The starting design is a 126-residue nanobody set against an NlpE N-terminal domain-containing protein from Moheibacter, which it meets mainly through its CDR2 and CDR3 loops.

Target sequence: MKILYFMLLLSSISFAQKQISLEEIPQNFDKKVTICDKIYGSYIIKSNGMTLLNVGKSYPDNPLTLAIFEKDLKNFSYIPADFLPEKSFCVTGKLILYKDKPEIILKSEKDIQIIENSQK

Starting nanobody: QVQLVESGGGLVQAGDSLRLSCAASGRTISNDPIGWFRQALGKEREFVAVITGSSGRTYYTDSVKGRFTISRDNAKNTVYLQMNSLKPEDTAVYYCARMEYKYDFDKGEVTSHYYWGQGTQVTVSS

The two are predicted to dock like this:
């Protein structure tokens, strides 16, 4: 039993996406990755309703943007633009490059895990 | 519309340098990232490097960082890949691509739409 449980854990780790730091973003475009960091701010684009979340630093110096389509906001139990700033988190998603900026699209709350030890 | 043509491939020895060119015809290639990808025999095509459109930022896969340099010459409408310290593992067909991401706000989807050149073979012996 313990050996089987250990083998299942290894399988879960192998299934988990590669966790990278913000400094490793340039080497991981087009890959599904996990990044853990802090959200420093948010913005909602008036023209299309997208929610943007600034990771690692405040806009415009943020090395990563998380983006949520307006239609996907229903898949969150909170308002991301109001709740997520100042939170520590891990996100899993495909790392893309949009207009010179690294970006991950979130489809639902399951794509982001809040780290409960976040402090004011 | 834009067409991309790669050139500069060839057979070289390990440790040699080679410079690939990605020439665009038609419109300038200034608004979307232009990337280099490679495909070794029996493997999937993999990302090598990208130069962004407006800021000119560059990004590299780990295995080429420090050895390869991507650059752009706007006067010639061409993107280059300078490949130094070549290794046998760099052997592949090299493709340039205009990398475009299309957003569908009604469906909440993003899709990758890459426009590929025909490729140029690079072979690095012993």

All structures here are predicted, and every verdict on binding is computed from them rather than measured. Numbering runs sequentially along each chain, without an antibody scheme.

In the binder's CDR2, Thr52, Gly53, Ser54 and Ser55 hydrogen-bond to target Asp100, while Tyr59 rests on target Pro26, Phe29 and Leu97. In CDR3, Tyr101 and Tyr114 hydrogen-bond to target Asp30, and Tyr103 and Phe105 cover a largely hydrophobic patch around target Phe69. This design is our current lead, and all mutations are in the binder.

## Trial 1: Val110

Q: Consider threonine in place of Val110. Does it raise, lower or preserve predicted binding?

A: It lowers it. This CDR3 valine only grazes target Phe69, Ile96 and Ile105, yet with threonine the binder cannot be placed reliably. A hydroxyl may be unwelcome among those nonpolar neighbours.

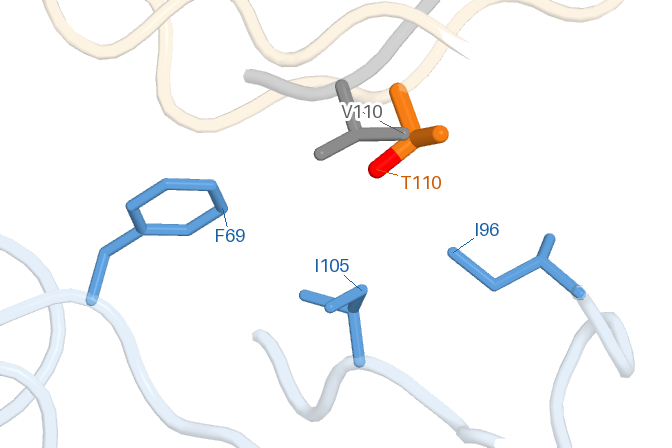
Threonine (orange) in place of Val110 (gray), with target Phe69, Ile96 and Ile105 (blue). Each close-up shows one of several predicted models, with close polar atoms joined by dashes; only those that persist from model to model count as bonds in the text.

## Trial 2: Glu109

Q: Would valine in place of Glu109 be preferred over the current lead?

A: No; neither is predicted to bind better, so glutamate stays. Either side chain merely brushes target Phe69 and Lys107, suggesting that this CDR3 position contributes little.

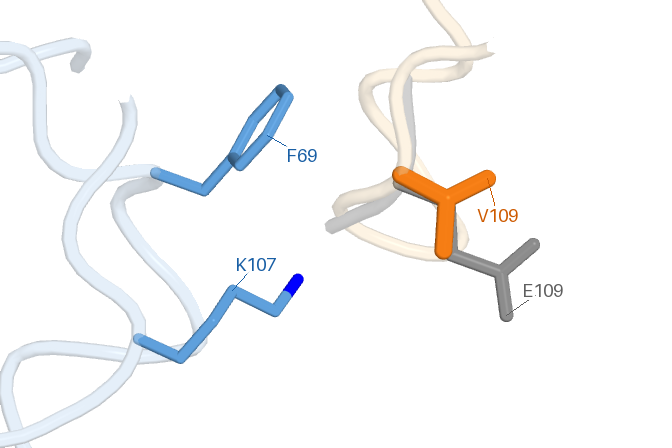
Valine in place of Glu109, with target Phe69 and Lys107.

## Trial 3: Arg57

Q: Can you tell me whether glutamate in place of Arg57 improves affinity?

A: No, predicted affinity is steady, and arginine stays. Its faint contact from CDR2 to target Asp100 disappears, apparently too marginal to matter.

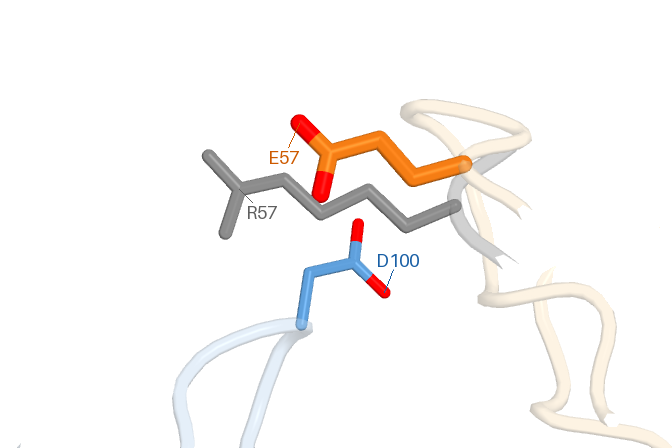
Glutamate in place of Arg57, with target Asp100.

## Trial 4: Tyr103 and Phe105

Q: What do tryptophan in place of Tyr103 and valine in place of Phe105 do to the interaction?

A: They loosen the modelled interaction greatly. The tyrosine lies against target Phe69, Tyr98 and Ile105 and hydrogen-bonds to Glu103; the phenylalanine covers target Asn48, Met50 and Phe69. After mutation, no dependable pose emerges. Enlarging one side chain while shrinking the other plausibly spoils the fit, though we cannot blame either alone.

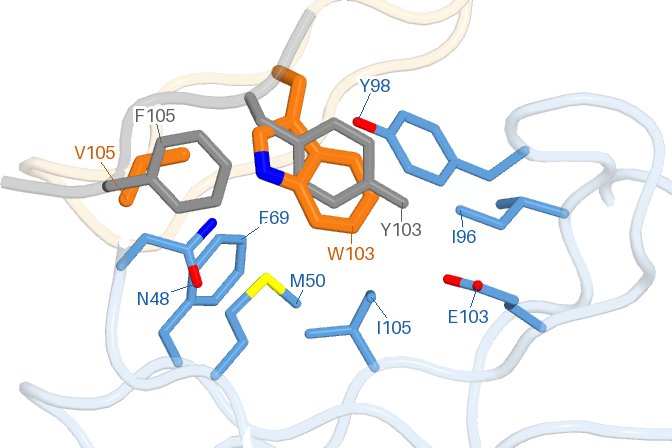
Tryptophan in place of Tyr103 and valine in place of Phe105, with target residues including Met50, Phe69 and Tyr98.

## Trial 5: Ser55

Q: Should lysine in place of Ser55 count as a downgrade from the current lead?

A: No, it is a predicted upgrade, and we carry it forward. Lysine keeps the backbone hydrogen bond and packing with target Asp100 but loses serine's side-chain bond. A positive charge may suit that acidic neighbour, but no salt bridge appears, and binder Arg57 now sits near the like-charged target Lys101. The contacts do not readily explain the gain.

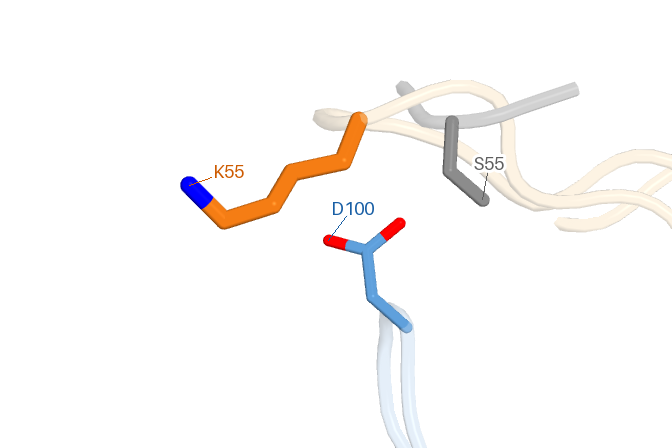
Lysine in place of Ser55, with target Asp100.

## Trial 6: Pro33

Q: Does asparagine in place of Pro33 give the target a stronger partner?

A: Yes, a stronger one by prediction, and it becomes the current lead. This CDR1 position trades packing against target Leu97 for a hydrogen bond to the backbone of target Lys99. That bond, which proline's side chain cannot make, probably accounts for the advantage.

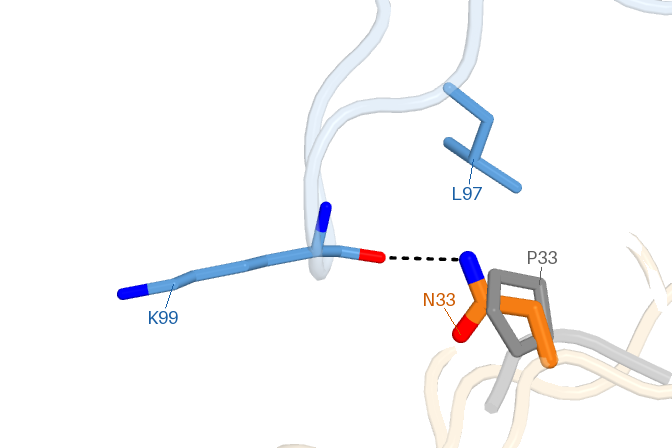
Asparagine in place of Pro33, with target Leu97 and Lys99.

## Trial 7: Tyr103

Q: Consider methionine in place of Tyr103. Does predicted binding rise, fall or hold?

A: It rises, and methionine is kept. Packing against target Phe69 and Tyr98 persists, while the hydrogen bond to target Glu103 goes, as does binder Val110's contact with target Ile96. A flexible, nonpolar chain may fit this patch better than a rigid ring.

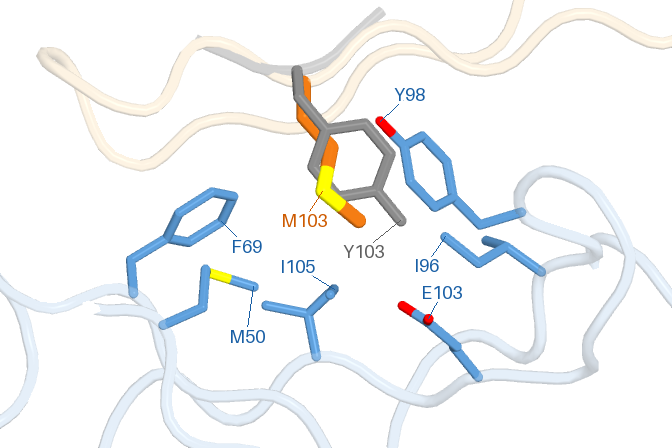
Methionine in place of Tyr103, with target residues including Phe69, Tyr98 and Glu103.

## Trial 8: Ser54

Q: Would histidine in place of Ser54 be preferred for engaging the target?

A: No; computed binding is about equal, and serine stays. Both residues hydrogen-bond to target Asp100, and the ring's added packing there brings no evident benefit.

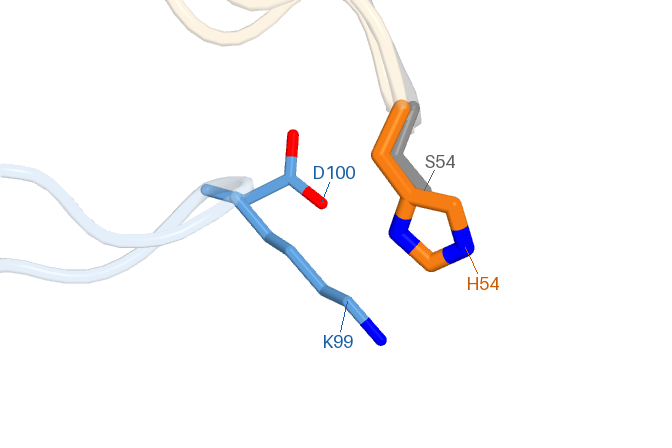
Histidine in place of Ser54, with target Lys99 and Asp100.

## Trial 9: Glu109 and Ser112

Q: Do leucine in place of Glu109 and lysine in place of Ser112 improve affinity?

A: Yes, predicted affinity improves, and both join the current lead. In CDR3, serine's hydrogen bond to target Asp30 gives way to lysine's salt bridge, and binder Tyr114 regains a hydrogen bond to the same aspartate. Leucine, like glutamate, hardly reaches target Phe69. The charge pair is the likelier cause, but neither mutation is tested alone.

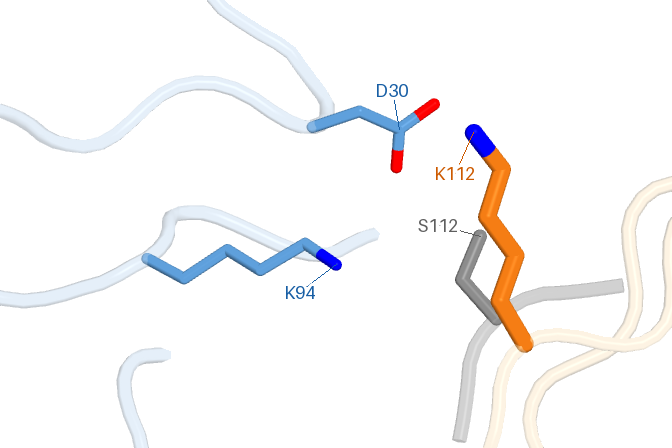
Lysine in place of Ser112, with target Asp30 and Lys94.

## Trial 10: Lys55

Q: What does tyrosine in place of Lys55 do to the interaction?

A: It loosens the predicted interaction sharply. The binder adopts a different pose, with position 55 leaving target Asp100 and only skimming target Asp30, Lys31 and Lys32. Since serine and lysine both hold Asp100, a bulky ring may be what this loop cannot accommodate.

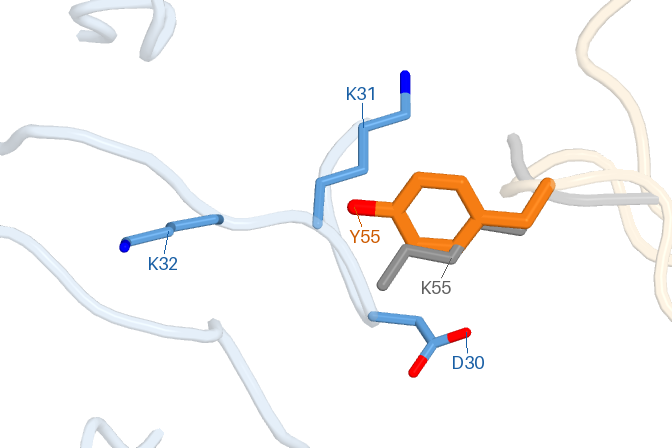
Tyrosine in place of Lys55, with the old binder laid onto the new pose beside target Asp30, Lys31 and Lys32.

## Trial 11: Asn33

Q: Should aspartate in place of Asn33 count as a downgrade from the current lead?

A: Yes, a large predicted downgrade. The hydrogen bond to the backbone of target Lys99 vanishes, leaving glancing contact with that residue and target Leu97, and packing elsewhere rearranges. Aspartate has asparagine's shape but is charged and lacks its donor group, which suggests that this position benefits from donating a hydrogen bond.

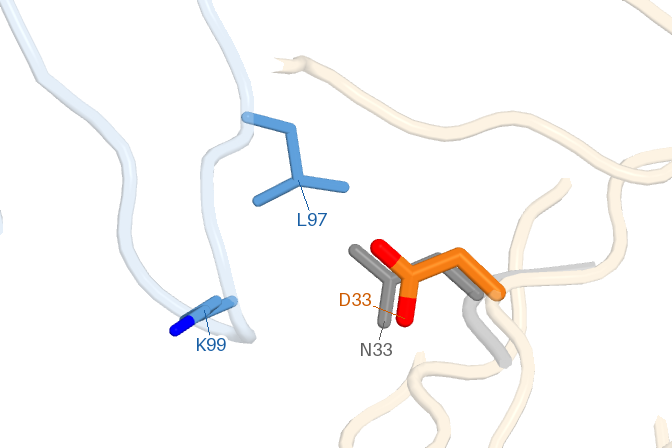
Aspartate in place of Asn33, with target Leu97 and Lys99.

## Trial 12: Tyr101 and Asp104

Q: Do serine in place of Tyr101 and glutamate in place of Asp104 give the target a stronger partner?

A: No, a far weaker one in the model. Tyrosine both hydrogen-bonds to target Asp30 and leans on target Ile96; serine instead bonds to the backbone of target Leu97, and the pose shifts. Either acid at binder position 104 scarcely meets target Phe69. Losing tyrosine's reach seems the likelier problem, although the pairing leaves that open.

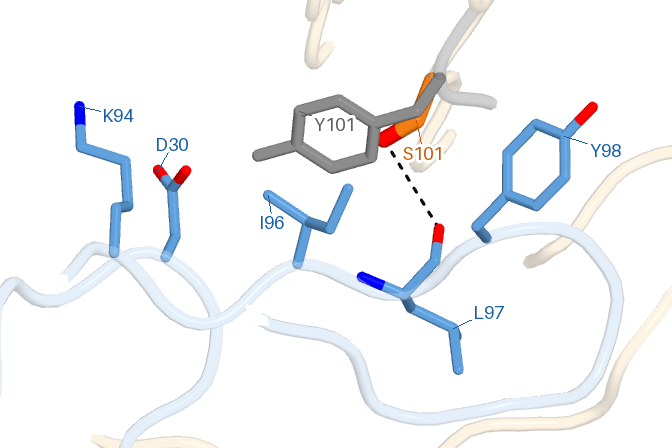
Serine in place of Tyr101, with target residues including Asp30, Ile96 and Leu97.

## Trial 13: Asp104 and Gly108

Q: Consider glutamate in place of Asp104 with arginine in place of Gly108. Do they raise, lower or preserve predicted binding?

A: They preserve it, and neither is kept. Glutamate remains peripheral. Arginine retains glycine's backbone bond to target Lys107, lies along target Phe69, Lys71 and Asp72, and forms a salt bridge with that aspartate. It also approaches target Lys74, whose like charge may offset those gains.

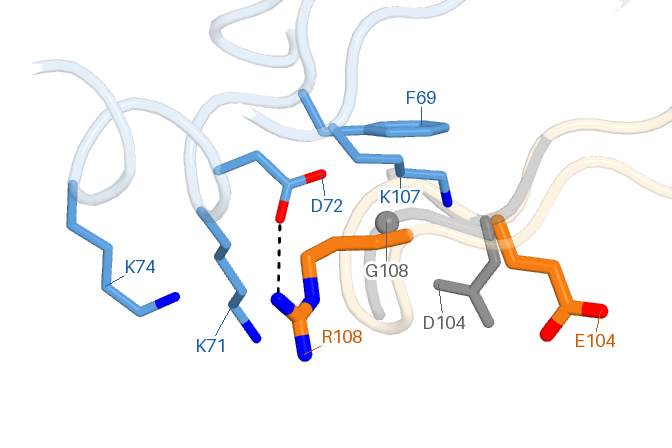
Arginine in place of Gly108 and glutamate in place of Asp104, with target Phe69, Lys71, Asp72, Lys74 and Lys107.

## Trial 14: Tyr114

Q: Would lysine in place of Tyr114 be preferred for engaging the target?

A: No, the current lead is predicted to bind far better. A salt bridge to target Asp30 replaces tyrosine's hydrogen bond and packing there. But binder Lys112 already pairs with that aspartate in the current lead, and now lies close to target Lys94. Crowded positive charge and the missing ring may both cost binding.

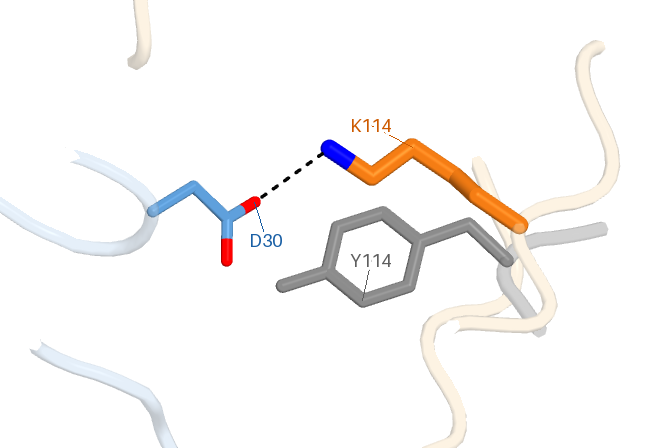
Lysine in place of Tyr114, with target Asp30.

## Trial 15: Tyr59 and Met103

Q: Can you tell me whether serine in place of Tyr59, with arginine in place of Met103, improves affinity?

A: No, predicted affinity drops steeply. Tyrosine covers target Pro26, Phe29 and Pro102 and bonds to the backbone of target Asp100; serine makes no lasting contact. Arginine still lies against target Phe69 and Tyr98, adding contact with target Met50 and a salt bridge to target Glu103. Yet the pose shifts, and binder Asn33 loses its hydrogen bond and Phe47 its packing. The lost ring is a plausible cause, though arginine may share the blame.

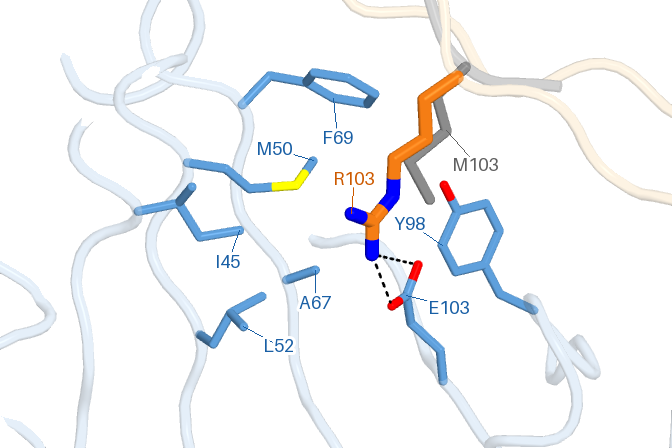
Arginine in place of Met103, with target residues including Met50, Phe69, Tyr98 and Glu103.

## What this target wants

The best design comes from trial 9 and is predicted to bind far better than the start, with a confidently modelled interface. It carries asparagine in place of Pro33, lysine in place of Ser55, methionine in place of Tyr103, leucine in place of Glu109 and lysine in place of Ser112.

Final nanobody: QVQLVESGGGLVQAGDSLRLSCAASGRTISNDNIGWFRQALGKEREFVAVITGSKGRTYYTDSVKGRFTISRDNAKNTVYLQMNSLKPEDTAVYYCARMEYKMDFDKGLVTKHYYWGQGTQVTVSS

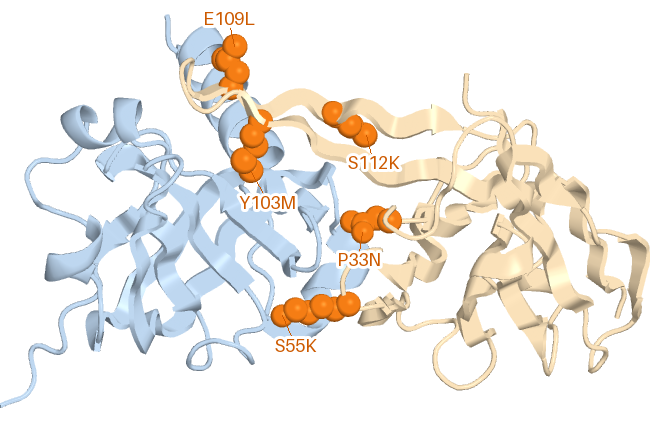
The final complex, with the target pale blue, the binder pale orange and the side chains that differ from the start as orange spheres.

The predictions favor a binder that surrounds two target aspartates with hydrogen-bonding groups and some positive charge. Binder Thr52, Ser54 and Lys55 hold target Asp100, while binder Tyr101, Lys112 and Tyr114 hold target Asp30. A neutral amide at binder position 33 secures the backbone of target Lys99.

They also favor nonpolar cover: flexible Met103 and aromatic Phe105 from the binder around target Phe69, and the rings of binder Tyr59 and framework Phe47 over target Pro26 and Phe29.

In the binder, they argue against aspartate at 33, tyrosine at 55, threonine at 110 and lysine at 114. Paired mutations also caution, less decisively, against shrinking the aromatics at 59, 101 and 105. An extra salt bridge brings no predicted gain here when it comes with crowded like charges and lost aromatic packing.